Student: The target is a bacterial hypoxanthine phosphoribosyltransferase: MAAHPAPDRAPSGLVPLPPEQAVREVLLTEAQIQQRVRELGQEISRDYAGLAPILVTVLKGGLYFLADLSRVLTIPVALDFMAITSYAARPSSGVVRLIKDLDEEITGRHVILVEDIIDTGLTAAYLLRTLSARDPASLHICTLLERTAHRIVDTLPIRYRGFAIPDVFVVGYGLDFRQWYRTLPYIGVLNEALLQP

The starting design is a 78-residue minibinder: SKEVEAIAKQFGISSEEDWKKLLEIASLLKEVARDFKEYRKLVKKVKKIKKELKEKGIPEKVLVDIIFFLLEVKAERQ

The predicted pose of the binder on its target:
């Protein structure tokens, strides 16, 4: 029986601070989030009864909200995913680019775009333009969070709204800082002073 | 250029001043903020310019279409 080696420790500059140091306060508890998810699921199940909607989210941030929302729905639904580059990920291009498109045809389907957060609304506007060109029967947004202080695009078809949040940087429940903290079951306010390189 | 002017007319933008404001929005949206405070400043500038354009009667849908067009055109010239 061979012993396996202990894993090497990552350099200190690559390991994020633990949540108790990085998060200065819990903005939305796990219980608050899960209760709101159930409420939104009831509304969607009522409104889309008989329509067999397809729920679409953008990876990675939307993964947790979509998963939890889909499991509380009481109507048949399909799921699909998209992935896009952030503007900063491609400095030479300066463009948001679609990395993964939908697997399913959405022409004539009832589509719900499920978002973790709407901040400026630019990403949502891009996605709506892209999906609308495929002639769905309907296209609406369900968002867990809104940070309305930063809203640039005002005319979005947001049919379901989880929470309005203040002008703070948040992590958890899919929302990240440098890919960390997505797995927290709550949404917390990040301590910006602890984010210096 | 004559091509840029033709495109502006296609979207119904006849004022050179208005077109320059749209180019400024596109430029601001391409900036990489170092922290959340700078991000807020960039967003505030974009919102101010967008408000000025809306007060001139340009519909938001047209503004958004032009902004994404401008962002795509620059990327295609890399």
């Amino acid at each position: 029986m061979a012993a396996h080696p202990a894993p090497d420790r990552a350099p200190s500059g690559l390991v994020p601070l633990p949540p108790e140091q990085a998060v200065r306060e819990v903005l939305l508890t796990e219980a608050q989030i899960q209760q709101r998810v159930r409420e939104l699921g009831q509304e969607i199940s009522r409104d889309y009864a008989g329509l067999a909607p397809i729920l679409v989210t953008v990876l990675k941030g939307g993964l947790y909200f979509l998963a939890d929302l889909s499991r509380v729905l009481t109507i048949p639904v399909a799921l699909d995913f998209m992935a896009i580059t952030s503007y900063a990920a491609r400095p030479s291009s300066g463009v948001v680019r679609l990395i993964k498109d939908l697997d399913e045809e959405i022409t004539g389907r009832h589509v719900i775009l499920v978002e973790d957060i709407i901040d400026t609304g630019l990403t949502a506007a891009y996605l709506l333009r892209t999906l609308s060109a495929r002639d769905p029967a309907s296209l609406h947004i369900c968002t867990l969070l809104e940070r309305t202080a930063h809203r640039i695009v005002d005319t979005l078809p947001i049919r379901y709204r989880g929470f309005a949040i203040p002008d703070v940087f948040v992590v958890g429940y899919g929302l990240d800082f440098r890919q960390w903290y997505r797995t927290l079951p709550y949404i917390g306010v990040l301590n910006e002073a602890l984010l210096q390189p | 250029s004559k091509e840029v002017e033709a495109i502006a007319k296609q979207f119904g933008i006849s004022s050179e001043e208005d077109w320059k404001k749209l180019l400024e929005i596109a430029s601001l949206l391409k900036e990489v903020a170092r922290d959340f405070k700078e991000y807020r400043k960039l967003v505030k500038k974009v919102k101010k310019i967008k408000k000025e354009l809306k007060e001139k009667g340009i519909p938001e849908k047209v503004l958004v279409d032009i902004i994404f067009f401008l962002l795509e055109v620059k990327a295609e010239r890399q």

Where does it sit?

Tutor: Mostly on target loops. Binder helix 3 lies along R147 to D154 and reaches D119 and D167 to F169, while helix 4 meets V153 to T155 and the helix bearing L122, A125, Y126 and R129. Residues numbered above 78 are always the target's. All structures and outcomes here are computed predictions, not measurements. Each step is compared with the template, the best design so far.

Student: Is the variant with K30->F, Y39->L and L71->A worth pursuing?

Tutor: No, it is predicted to bind worse. F30 gains packing on V95, and position 71 remains marginal. Y39 hydrogen-bonds to D119 and packs on H150, whereas leucine, with no hydroxyl, only grazes them. That is a plausible cost, though it isn't isolated.

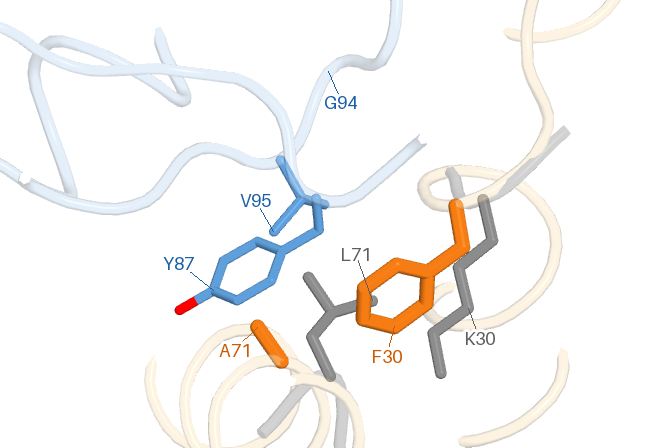
K30->F and L71->A near target Y87, G94 and V95, with old side chains gray, new ones orange and target residues blue. These views use one predicted model apiece and draw its polar contacts as dashes; some don't hold up in repeat predictions, and the text doesn't count them.

Student: What happens to binding with F36->Q, K47->W and F68->Y?

Tutor: It is predicted to get much weaker, with no reliable placement on the target. In the template, F36 packs against R147, H150, V168 and F169, K47 bonds to the A149 backbone, and F68 lies on the target helix. Without a pose, the blame can't be divided.

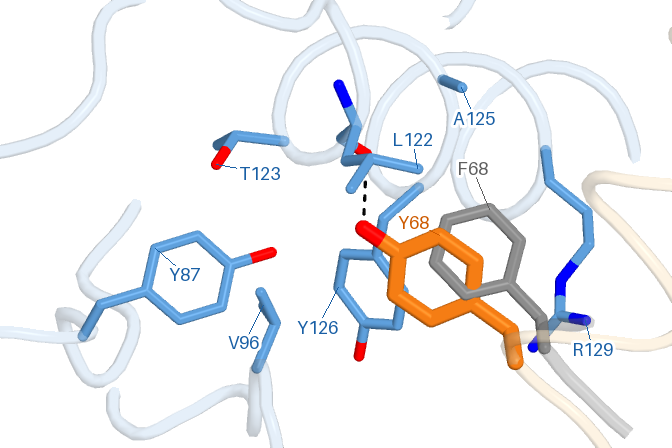
F68->Y near target L122, A125, Y126 and R129.

Student: Would E60->D with E72->R improve on the template?

Tutor: No, the prediction is roughly equal. The shorter aspartate gives up packing on V153 but keeps the hydrogen bonds to D154 and T155. R72 adds just a brush with V95 and V96.

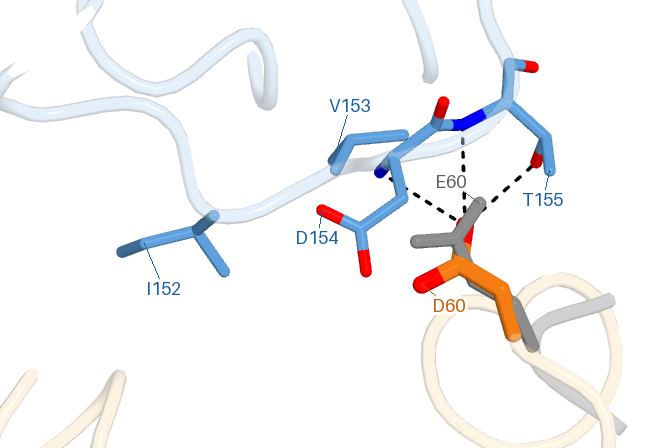
E60->D beside target I152 to T155.

Student: Is the variant with V32->F, F36->I and R40->L predicted to be the better binder?

Tutor: No, far worse, and the pose shifts. Position 32 stays out of contact. I36 touches F169 and L195 but loses R147, H150 and V168. L40 packs on H150, yet cannot replace arginine's salt bridge and backbone hydrogen bond to D167.

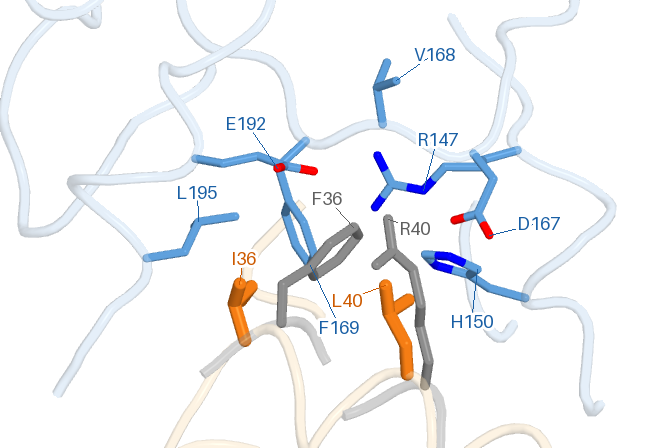
F36->I and R40->L near target H150, D167, F169 and L195.

Student: Are R40->K, E60->W and F68->V worth pursuing together?

Tutor: No, predicted binding is far worse, and the binder moves. K40 keeps the D167 salt bridge without the backbone bond. W60 trades the bonds to D154 and T155 for one to I152. The small V68 reaches only Y126, and binder D65 loses its salt bridge to R129.

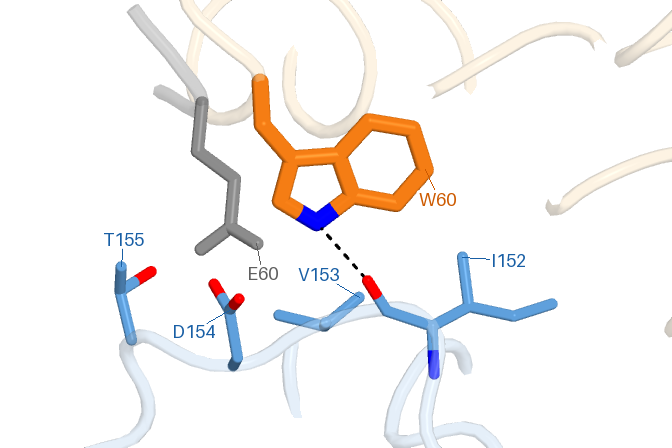
E60->W beside target I152 to T155.

Student: What if we go with R40->E and E72->V?

Tutor: Predicted binding falls sharply. Position 72 has no lasting contact either way, while E40 puts a negative charge beside D167. Turning attraction into repulsion is the likely cause.

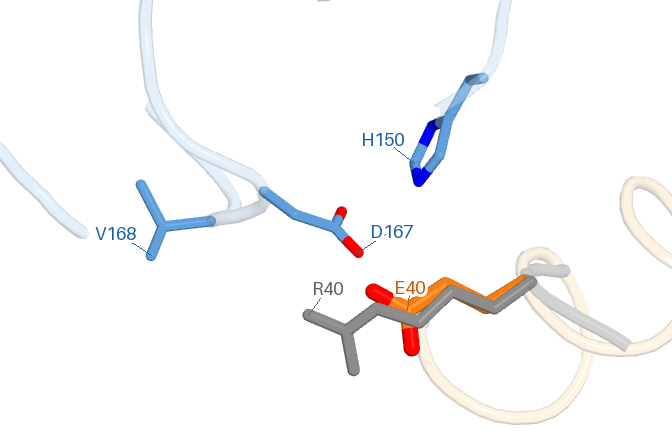
R40->E near target H150, D167 and V168.

Student: Would V32->E with K47->Q be an improvement?

Tutor: Yes, a predicted improvement, and it becomes the template. Lysine bonds to the A149 backbone and packs on R151; glutamine, whose amide can both donate and accept, bonds to the backbones of both. That may explain the gain, although E32, out of contact here, could contribute.

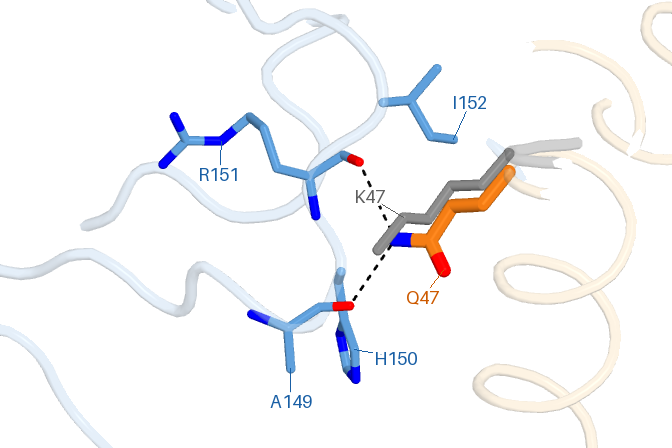
K47->Q beside target A149 to I152.

Student: Do Q47->P, K50->Y and E60->Q make a better binder?

Tutor: No, it is predicted to be far worse, with no dependable pose. Proline cannot make Q47's side-chain bonds and tends to disrupt helices. Tyrosine lacks the charge that pairs K50 with D154. E60->Q removes a like charge near D154, but any benefit is hidden.

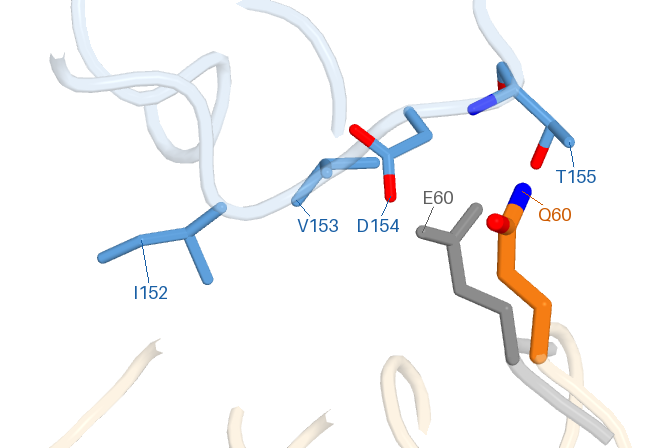
E60->Q near target I152 to T155, with the variant overlaid on the template's pose.

Student: Is F36->L with Q47->K worth pursuing?

Tutor: No, it is expected to bind worse, in a shifted pose. L36 merely grazes L195, giving up the ring's broad packing. Restoring lysine at 47 also drops the bond to the R151 backbone, so either replacement could be responsible.

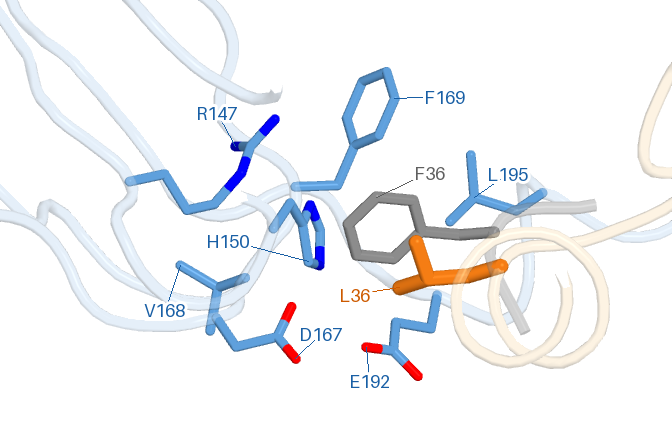
F36->L near target R147, H150, V168, F169 and L195.

Student: What happens with V64->I, F68->L and F69->D?

Tutor: Predicted binding improves, and all three enter the template. I64 still packs on V153, and L68 gives up L122 but keeps A125, Y126 and R129. Where F69 had no stable contact, D69 forms a salt bridge with R129, and binder D65 adds a hydrogen bond there. Pairing acids with that arginine plausibly helps, even as E60 lets go of V153 and T155.

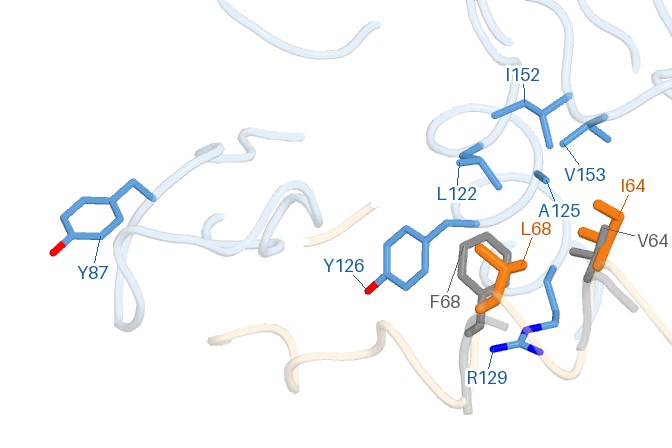
F68->L and V64->I near target A125, Y126, R129 and V153.

Student: Would Q47->Y, L71->Y and A75->W improve on that?

Tutor: No, the prediction is a large step backward. Y47 packs on I152 but loses both bonds to the loop backbone, a likely cost. The other rings gain little: Y71 rests on G94, and W75 finds no steady partner.

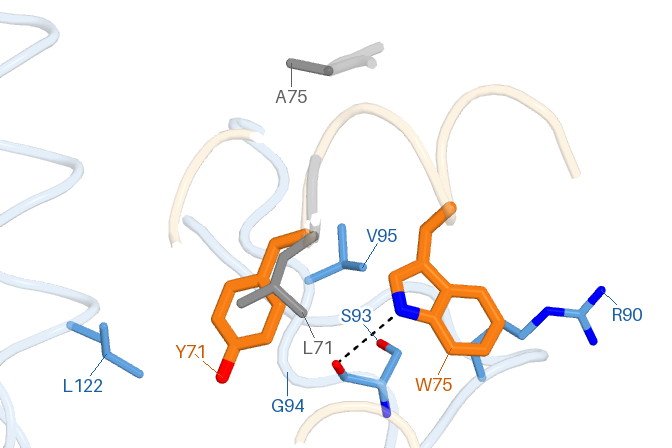
A75->W and L71->Y near target S93, G94 and V95, with the template binder overlaid on the new pose.

Student: Is the variant with E16->D and K30->L the better binder?

Tutor: No, it is predicted to be comparable. Position 16 is off the interface, and L30 swaps faint contacts with R90 and G94 for faint ones with Y87, A89 and V95. A salt bridge from binder E72 to R129 disappears without an evident net cost.

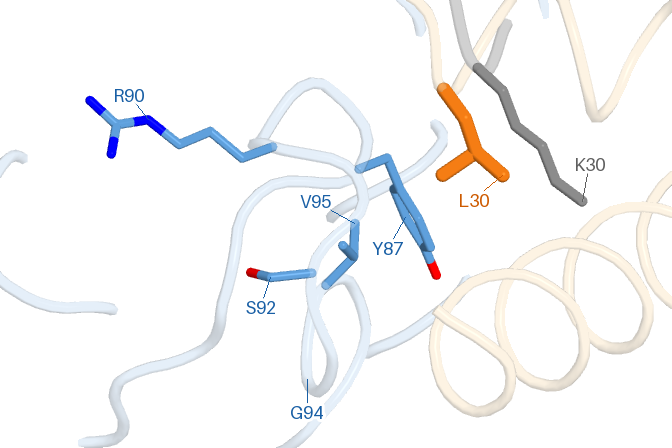
K30->L near target Y87, R90, G94 and V95.

Student: Is K30->L worth pursuing with R77->N instead?

Tutor: Not for binding, which is predicted to stay about the same. L30 now packs on V95 and binder L29 on S93, while position 77 stays clear of the target. Extra packing on this loop seems to buy little.

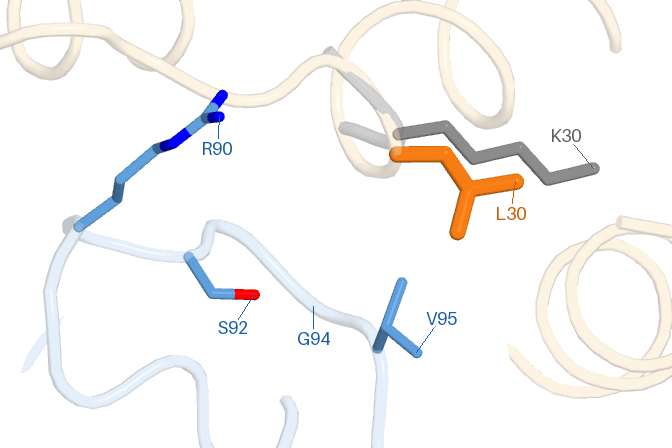
K30->L near target R90, S92, G94 and V95.

Student: What happens if we go with A8->R, Q10->K and E31->Q?

Tutor: Binding is predicted to improve, making this the template. Positions 8 and 10, in helix 1, have no sustained target contact, and position 31 only trades a light touch on S92 for one on A88. The contacts don't explain the gain.

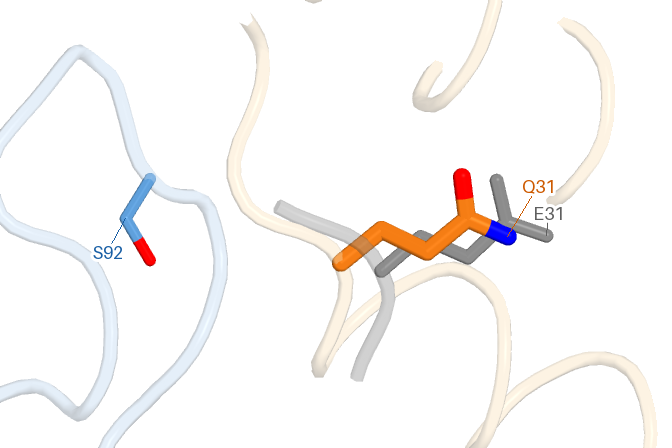
E31->Q near target S92.

Student: Would R40->H, Q47->L and D69->Q be an improvement?

Tutor: No, a predicted step backward. H40 hydrogen-bonds to H150 and D167 but lacks arginine's salt bridges to D167 and E192. L47 packs on I152 in place of bonding to the backbone. Q69 loses the salt bridge to R129, and binder D65 loses its own. Each loss could matter.

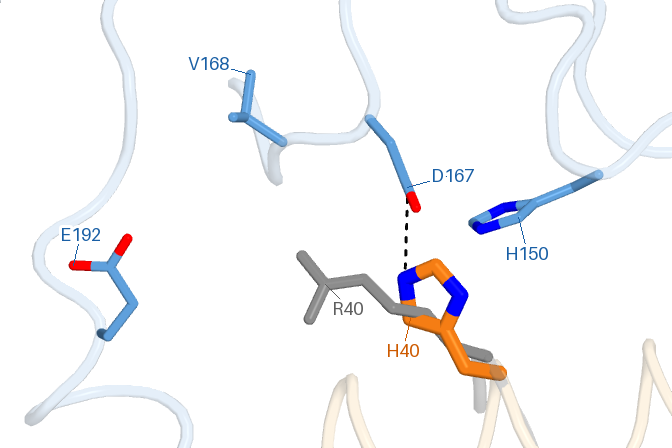
R40->H near target H150, D167 and E192.

Student: Is the variant with A33->K, F36->P and E60->Y predicted to bind better?

Tutor: No, far worse. K33 only skims P91. F36 spans P91, R147, H150, V168, F169 and L195, of which proline keeps just L195. Y60 still bonds to the D154 backbone, though binder K54 loses its salt bridge to D154. The missing ring is my main suspect.

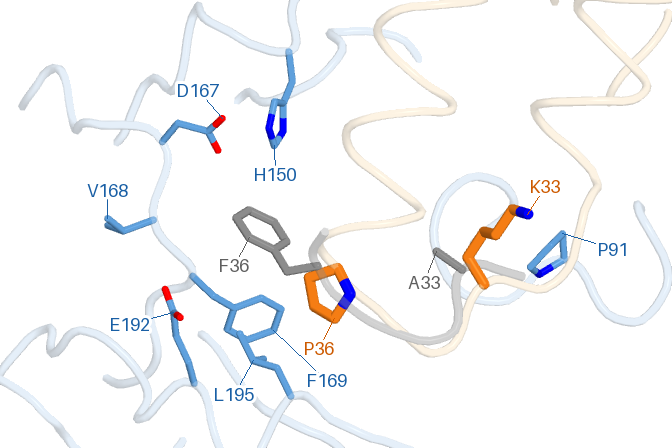
F36->P and A33->K near target P91, H150, F169 and L195.

Student: Is L29->E with F36->I worth pursuing?

Tutor: No, predicted binding is much worse and the pose changes. The charged E29 abandons leucine's packing on L122, and I36 holds only L195. Binder V43 and K50 also come off I152, and E60's renewed bonds to T155 evidently don't compensate.

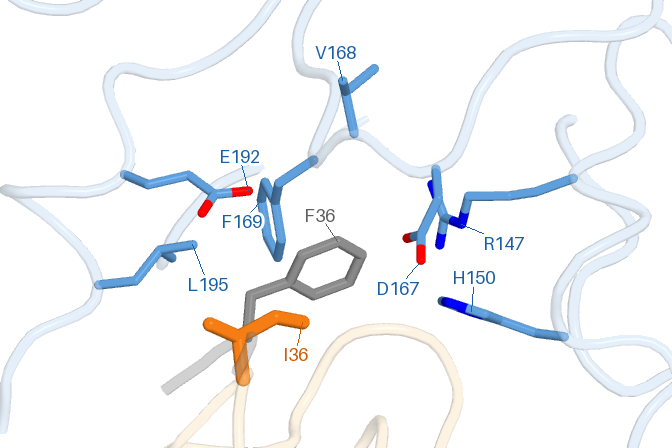
F36->I near target R147, H150, V168, F169 and L195.

Student: Which design is best overall?

Tutor: The template carrying A8->R, Q10->K, E31->Q, V32->E, K47->Q, V64->I, F68->L and F69->D. It has a confidently modelled interface and is predicted to bind far better than the start: SKEVEAIRKKFGISSEEDWKKLLEIASLLKQEARDFKEYRKLVKKVQKIKKELKEKGIPEKVLIDIILDLLEVKAERQ

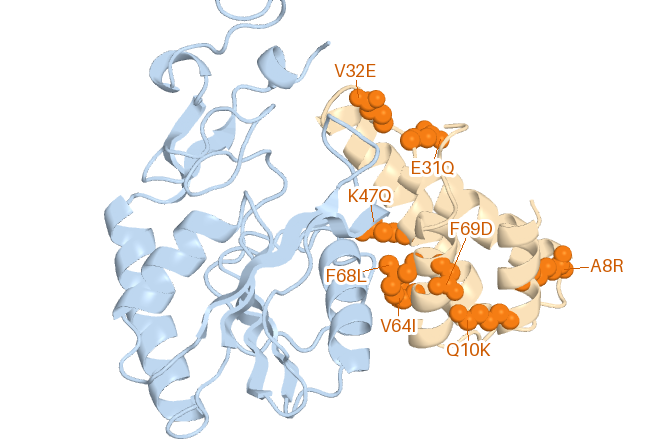
The final complex, target pale blue and binder pale orange, with side chains that differ from the start as orange spheres.

Student: So what does this target want from a binder?

Tutor: Replacements come in groups, so these are inferences. On helix 3, the predictions favor phenylalanine at 36 against H150, V168 and F169, tyrosine at 39 bonding to D119, and arginine at 40 pairing with D167 and E192. Glutamine at 47 suits the exposed backbone of A149 and R151. The best design also keeps V43 and V46 on I152, K50 and K54 paired with D154, and L29 on L122.

On helix 4, they favor hydrophobic residues at 64 and 68, on V153 and the target helix, and acids at 65 and 69 facing R129. Position 60 accepts glutamate or aspartate for bonding to the D154 backbone.

They disfavor losing the ring at 36, putting an acid at 40, and exchanging the polar bonds at 39, 40 or 47 for hydrophobic bulk. Added packing around target G94 and V95 shows no predicted benefit.